Student: The target is a Paenibacillaceae nitrile hydratase alpha/thiocyanate hydrolase gamma domain-containing protein: MSINQMHMNQIVQRAWEDATFKEKLLADPKAAIKELLGISIPDHIQLTTIEEKLNQYVLVLPPNPSEVVKDTPVAKKGVWH

The starting antibody Fv is: VH: QVQLVQSGAEVKKPGSSVKVSCKASGGSIKNLLISWVRQAPGQGLEWMGWIYPASKLTNYAQKFQGRVIITADESSNTAYMELNSLKSEDTAVYYCAKTEIDLLDILFGNPLGYLDIWGQGTMVTVSS VL: DIVLTQTPLSLPVSLGDQASISCRSSQSLLDSRSSNSLHWYLQKPGQSPKLLIYKVSNRASGVPDRFSGSGSGTDFTLKISRVEAEDLGVYFCSQESDDGTITFGAGTKLELK

Predicted complex (target, then binder):
């Protein structure tokens, strides 16, 4: 299981076990994630939490591949000497 | 830039344990993914596992599951790898290395796996 | 586990030669986002490995542009357009699979003829 899957499982499991945490996660997901995992998500990132309910479906439209700016590589810390 | 400095060489007997340290400087280990990789003499690289100290998650290679313990101490900015029940085939140089983590990759990203800064290595010799 | 097979295991060269190193994966490395987690390291004699190329084709900081990586899926290549003495050593490819495990190729030793 990759690290992102492990983290997602922790968030979901805590939300199922703790209604106060679930309310916090829905209202302010960055603050909830920081409290649970110690991870700070940058201000320029928008994060939306949606609770799936019975007979409710969410259609997520990905960006058009022909219009997408490719992922910018993070500056790497390797040093060539 | 983060630098990783490891503890000194060790000579161990079969059946004993070793604990190698990896101290970070130039940044906190809290949000680094720290891997341990070993290299037996004249051989290639073998990944042992990683720790992400901020969430305290670990992942171990199947081969080492049950023998390896990877920990971190944020107050000393140091990661540790402990290998138990040593055998002669555990004779190797042990490296710690970090992965640069994009915070989005922690939740939504692709697999991580590149090790951008490596420690100097720690020789562990297991002999009777 | 995903197996990475490097060829050749030894690559004798003269300085100034072009060099090409292959890494083949036992399974496709394309993930659910059409990305490849395939990386290259150089280990010079007596040193720790150093990151050379990440995510197939991105050079690590300070890596000369004579190094290039390419490929997708199962077949990947590292090329050196003009070998210099500082390029000698062992080249390893590596990958991270969807289960979070990391594996390395056996290495390719770039050495003088």

All structures and binding effects here are computed, not measured.

Numbering sequentially along each chain, heavy (H:) and light (L:), take H:isoleucine 106 to arginine with L:alanine 60 to glycine. H:Ile106 meets target His7 through packing and a backbone hydrogen bond; L:Ala60 has no lasting contact. Is complex formation favoured or disfavoured?

Tutor: Disfavoured, in the prediction. No reliable pose emerges. Arginine may suit a packing site poorly, but neither mutation is tested alone.

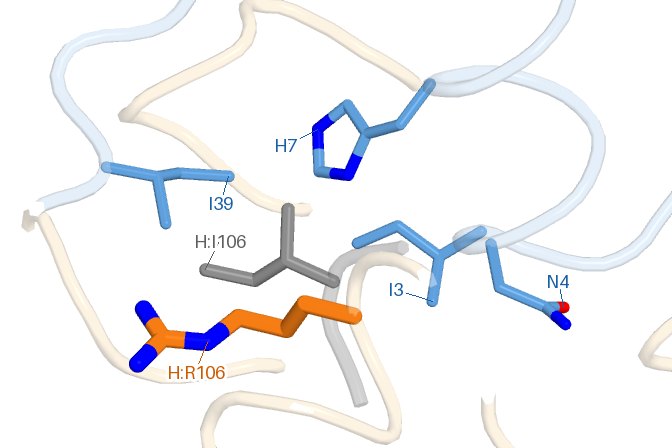
H:isoleucine 106 to arginine, with the old side chain gray, the new orange, and target residues including His7 blue. Only one of the repeated predictions is pictured each time, with dashes for its possible hydrogen bonds; the discussion ignores those that don't recur across predictions.

Student: Which way does binding move with H:tyrosine 52 to serine, H:leucine 57 to isoleucine and H:leucine 103 to lysine? The originals touch target Ile3, His7 and Ile39; Met6, His7 and Gln10; and Pro42, respectively.

Tutor: Downward, as modelled, with the pose uncertain. Losing the aromatic ring plausibly removes useful packing.

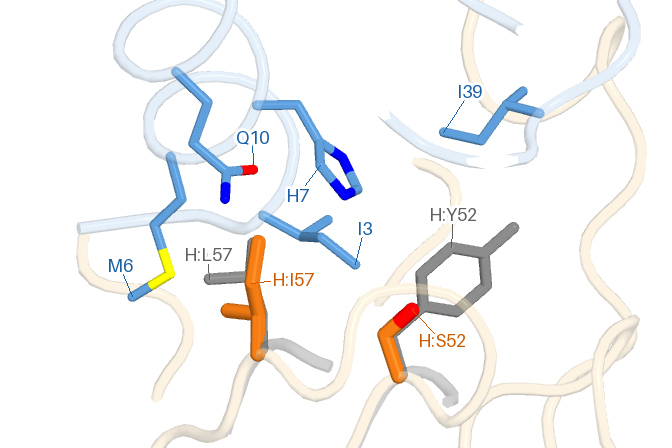
H:leucine 57 to isoleucine and H:tyrosine 52 to serine, overlaid on the earlier pose near target His7.

Student: Label H:isoleucine 106 to leucine with L:glycine 100 to asparagine: beneficial, detrimental or neutral? H:Ile106 contacts target His7; L:Gly100 grazes Met1 and Ser2.

Tutor: Predicted beneficial, making this the incumbent. H:Leu106 keeps target His7 and adds Ile3 and Ile39, while L:Asn100 hydrogen-bonds to Ile3's backbone. Either the wider packing or the new amide could help.

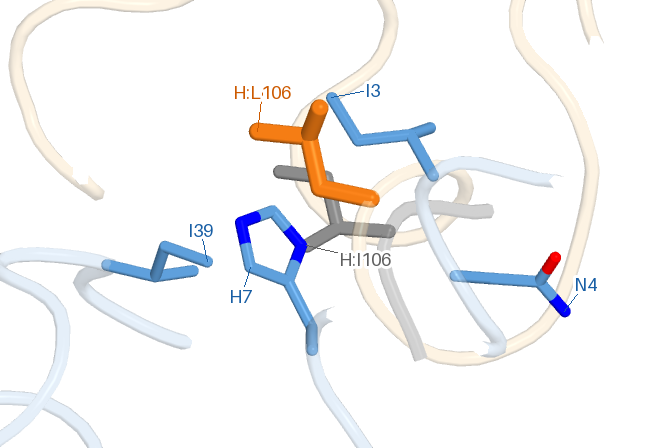
H:isoleucine 106 to leucine beside target Ile3, His7 and Ile39.

Student: Hypothetically, would H:leucine 57 to alanine with H:leucine 106 to isoleucine leave this antibody worse at binding the target, or better? Both leucines lie against target His7 and its neighbours.

Tutor: Neither, by prediction; the incumbent stays. H:Ala57 makes only glancing contact and H:Ile106 loses target Ile39, but other binder residues pick up Met6 and Ile39, perhaps compensating.

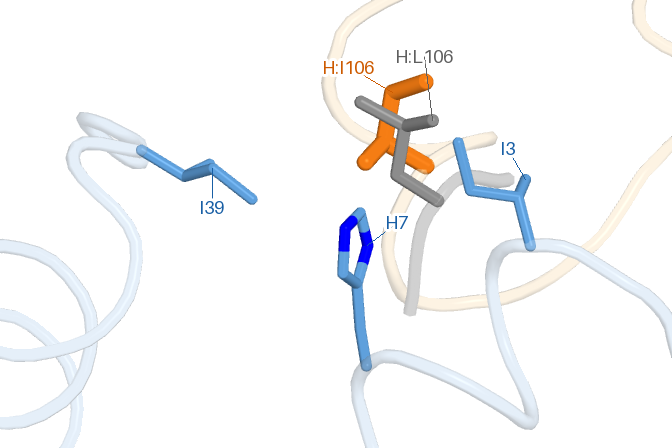
H:leucine 106 to isoleucine beside target Ile3, His7 and Ile39.

Student: What would you anticipate from H:alanine 54 to isoleucine, H:asparagine 110 to tyrosine and L:aspartate 99 to tyrosine? H:Ala54 brushes target Leu37, L:Asp99 brushes Met1 and Ser2, and H:Asn110 lacks a steady partner.

Tutor: A predicted decline. H:Ile54 reaches target Gly38 and L:Tyr99 reaches Ser2, but H:Leu106 loses Ile39. Peripheral gains may not repay lost central packing.

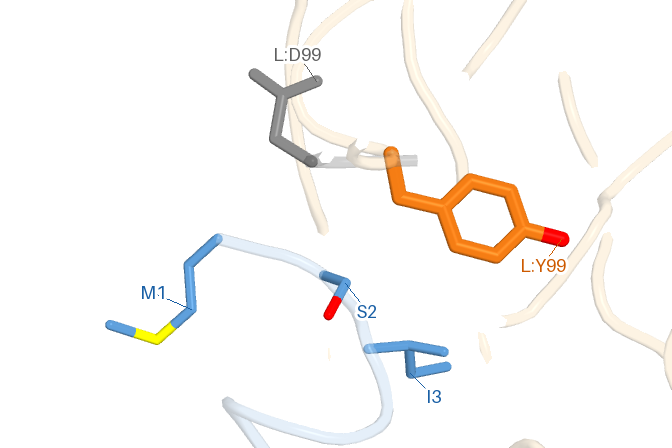
L:aspartate 99 to tyrosine beside target Met1 and Ser2.

Student: Can H:aspartate 116 to glutamate with L:serine 61 to glycine out-bind the incumbent? Neither original consistently touches the target.

Tutor: No, it ties in the predictions. The replacements make no lasting contact either, and are dropped.

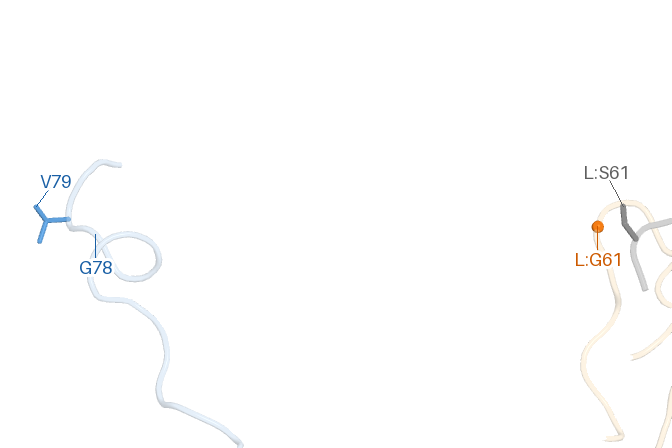
L:serine 61 to glycine, with target Gly78 and Val79.

Student: Do H:leucine 32 to phenylalanine, H:leucine 57 to alanine and H:leucine 106 to proline favour complex formation? Only the latter two leucines engage the target, around His7.

Tutor: They are predicted to disfavour it. The pose shifts, H:Pro106 disengages, and H:Leu104 loses target Ile45. Since H:Ala57 appeared in a tie, proline, which constrains the backbone and lacks an amide hydrogen, is the likelier cause.

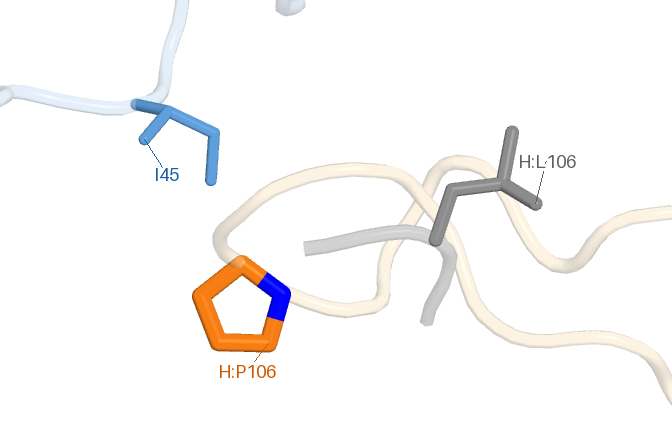
H:leucine 106 to proline, with target Ile45 and the old binder overlaid on the new pose.

Student: Where does binding move with H:leucine 57 to valine, H:isoleucine 101 to valine and H:leucine 103 to aspartate? H:Leu57 touches target Met6, His7 and Gln10; H:Ile101 has no regular partner; H:Leu103 now skims Ile39 and Ser40.

Tutor: Upward, as computed, and all three carry forward. H:Val57 retains target Met6 and His7, H:Asn59 gains Met6, and H:Asp103 still only skims. Replacing a scarcely used hydrophobic side chain may help, but the contacts single out no cause.

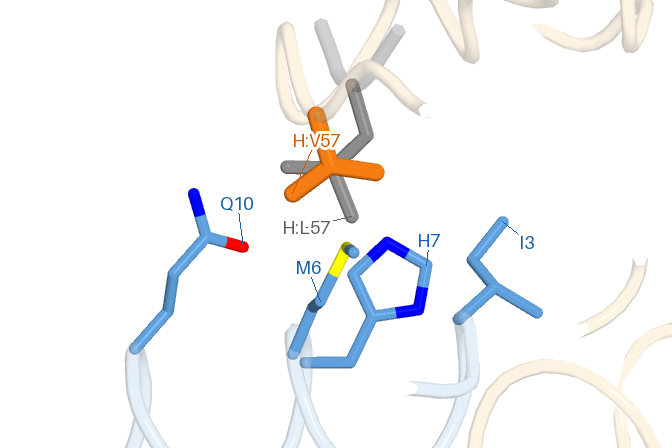
H:leucine 57 to valine beside target Met6, His7 and Gln10.

Student: Which label fits H:tyrosine 52 to tryptophan, H:phenylalanine 108 to leucine and H:proline 111 to glutamine? H:Tyr52 contacts target Ile3 and His7, H:Phe108 contacts Leu47, and H:Pro111 contacts Ile3.

Tutor: Detrimental, the predictions say. In a shifted pose, H:Trp52 keeps target His7, but those other contacts disappear. The reshaped side chains probably fit the hydrophobic surface less well, although H:Leu112 picks up Ile3.

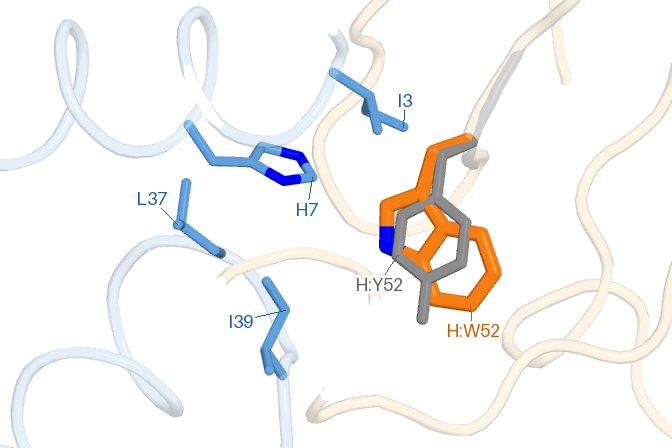
H:tyrosine 52 to tryptophan near target Ile3 and His7, with the old binder overlaid on the new pose.

Student: Would the antibody be worse at binding, or better, with H:aspartate 103 to serine, H:leucine 104 to arginine and H:glycine 109 to asparagine? H:Asp103 grazes target Ile39 and Ser40, H:Leu104 covers Pro42 and Ile45, and H:Gly109's backbone hydrogen-bonds to Asn4.

Tutor: Far worse, as modelled, with no dependable pose. Charge against a nonpolar patch, or lost glycine flexibility, could be responsible.

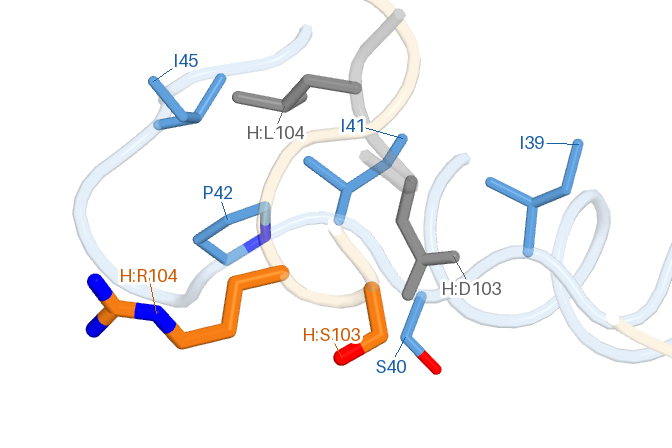
H:aspartate 103 to serine and H:leucine 104 to arginine, overlaid on the earlier pose near target Ser40, Pro42 and Ile45.

Student: What do you expect from H:aspartate 103 to histidine with H:leucine 106 to phenylalanine? The aspartate makes only light contact; the leucine nestles among target Ile3, His7 and Ile39.

Tutor: A large predicted decline. The binder shifts, and H:His103 settles against target Ile39 and Ser40, but H:Phe106 loses Ile39 and the His7 hydrogen bond. Its ring may be too bulky.

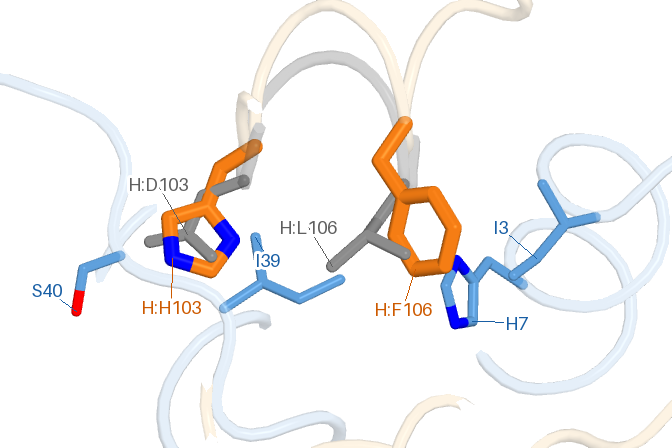
H:leucine 106 to phenylalanine and H:aspartate 103 to histidine beside target His7, Ile39 and Ser40.

Student: Can H:leucine 107 to phenylalanine with H:proline 111 to leucine out-bind the incumbent? H:Leu107 rests against target Ile33, Ile39 and Ile41, and H:Pro111 against Ile3.

Tutor: No, it is predicted to fall far short, without a trustworthy pose. Phenylalanine might crowd the isoleucines, or losing proline might loosen the loop.

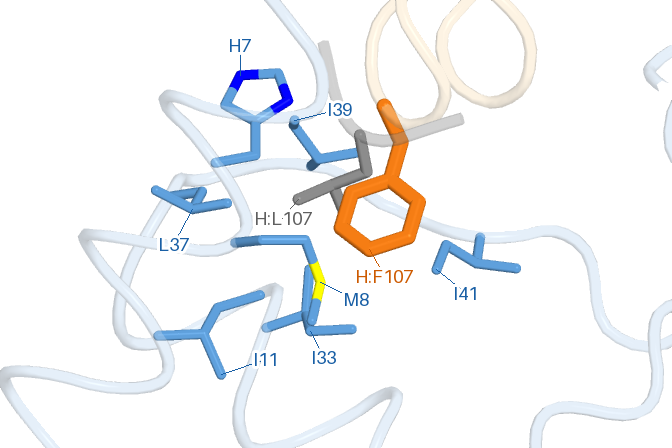
H:leucine 107 to phenylalanine among target Ile33, Ile39 and Ile41.

Student: Is complex formation favoured by H:tyrosine 52 to phenylalanine, H:asparagine 110 to glycine and H:tyrosine 114 to alanine? H:Tyr52 touches target Ile3 and His7, H:Asn110 brushes Ser2, and H:Tyr114 has no stable contact.

Tutor: Strongly favoured, by prediction; this becomes the incumbent. H:Phe52 keeps both contacts. H:Asp103 now presses against target Ile39 and hydrogen-bonds to Ser40's backbone, H:Leu112 replaces H:Pro111 on Ile3, and H:Gly109 loses its Asn4 bond. The smaller H:Gly110 and H:Ala114 hardly engage the target, but may let the loop settle better.

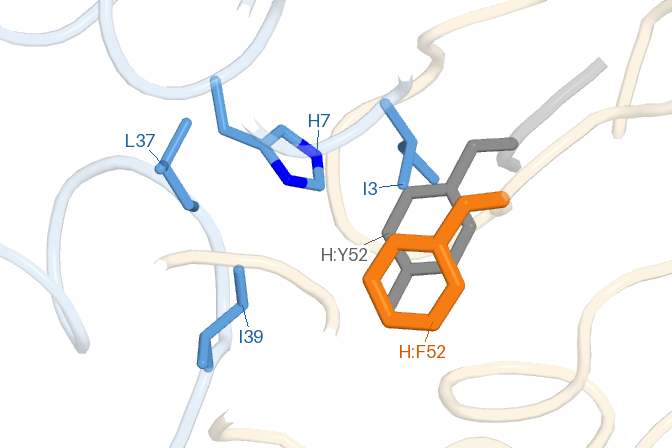
H:tyrosine 52 to phenylalanine beside target Ile3 and His7.

Student: Which way does binding go with H:aspartate 103 to arginine and H:glycine 109 to histidine? H:Asp103 holds target Ile39 and Ser40; H:Gly109 grazes Asn4 and Lys76.

Tutor: Sharply downward, as computed. The pose moves, and H:Arg103 keeps the bond to target Ser40 but loses Ile39. Charge reversal or the bulk of H:His109 may disturb the loop.

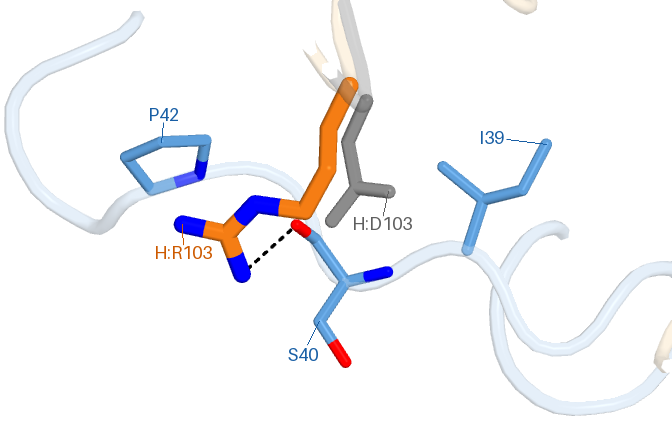
H:aspartate 103 to arginine beside target Ile39 and Ser40.

Student: How would you label H:leucine 106 to arginine, H:leucine 107 to threonine and L:aspartate 98 to leucine? The leucines cover target His7 and several isoleucines; L:Asp98 skims Ser2.

Tutor: Severely detrimental, in the prediction, with no convincing pose. Making both leucines polar probably strips away central hydrophobic packing.

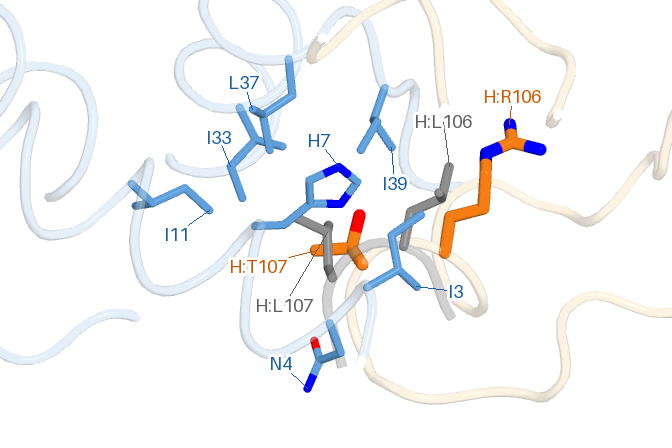
H:leucine 107 to threonine and H:leucine 106 to arginine near target His7, Ile33 and Ile39.

Student: Would H:phenylalanine 52 to tyrosine with L:asparagine 100 to aspartate give a worse binder or a better one? H:Phe52 touches target Ile3 and His7; L:Asn100 hydrogen-bonds to Ile3's backbone.

Tutor: Neither, as modelled, so the incumbent stays. H:Tyr52 still touches target Ile3, and L:Asp100 preserves the hydrogen bond. This suggests that removing the hydroxyl did not drive the earlier large gain.

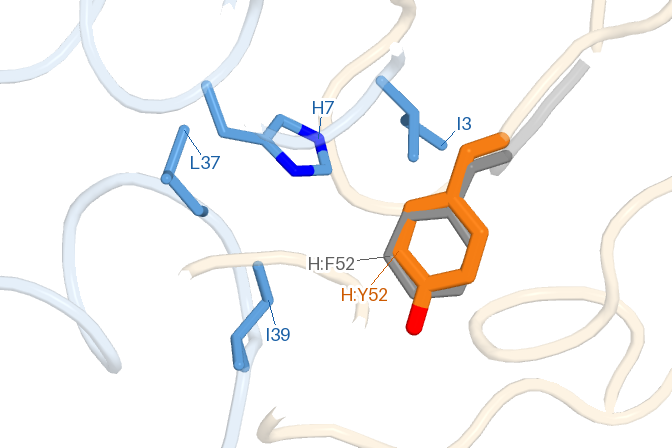
H:phenylalanine 52 to tyrosine beside target Ile3 and His7.

Student: Which design is best overall?

Tutor: The one carrying H:Phe52, H:Val57, H:Val101, H:Asp103, H:Leu106, H:Gly110, H:Ala114 and L:Asn100. Its interface is confidently modelled, and its predicted binding far exceeds the starting design's: VH: QVQLVQSGAEVKKPGSSVKVSCKASGGSIKNLLISWVRQAPGQGLEWMGWIFPASKVTNYAQKFQGRVIITADESSNTAYMELNSLKSEDTAVYYCAKTEVDDLDLLFGGPLGALDIWGQGTMVTVSS VL: DIVLTQTPLSLPVSLGDQASISCRSSQSLLDSRSSNSLHWYLQKPGQSPKLLIYKVSNRASGVPDRFSGSGSGTDFTLKISRVEAEDLGVYFCSQESDDNTITFGAGTKLELK

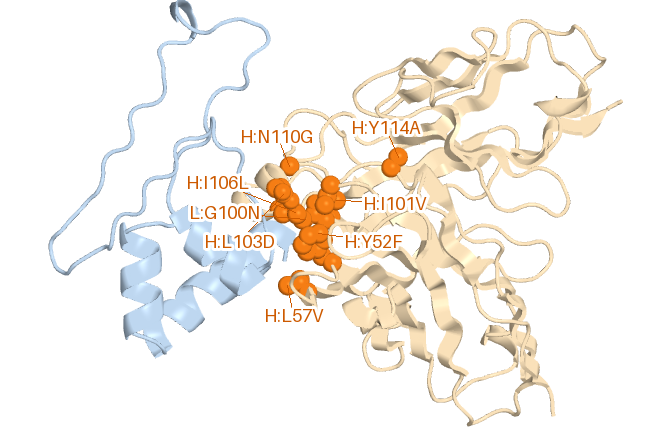
The final complex, with the target pale blue, the binder pale orange and mutated side chains as orange spheres.

Student: What does this target want from a binder?

Tutor: The predictions favour a hydrophobic third heavy-chain loop: H:Leu104 on target Pro42 and Ile45, H:Leu106 on Ile3, His7 and Ile39, H:Leu107 on Ile33, Ile39 and Ile41, and H:Phe108 on Leu47. Around target Ile3 they favour H:Trp50, H:Leu112, and phenylalanine or tyrosine at H:52, with compact H:Val57 beside Met6. Short polar residues supply hydrogen bonds: H:Ser55 to target His7, H:Asp103 to Ser40's backbone, and asparagine or aspartate at L:100 to Ile3's backbone.

They also favour small residues at H:109, H:110 and H:114. They disfavour arginine at H:103, H:104 or H:106, phenylalanine at H:106 or H:107, and proline at H:106. Because the mutations come in groups, each preference remains an inference.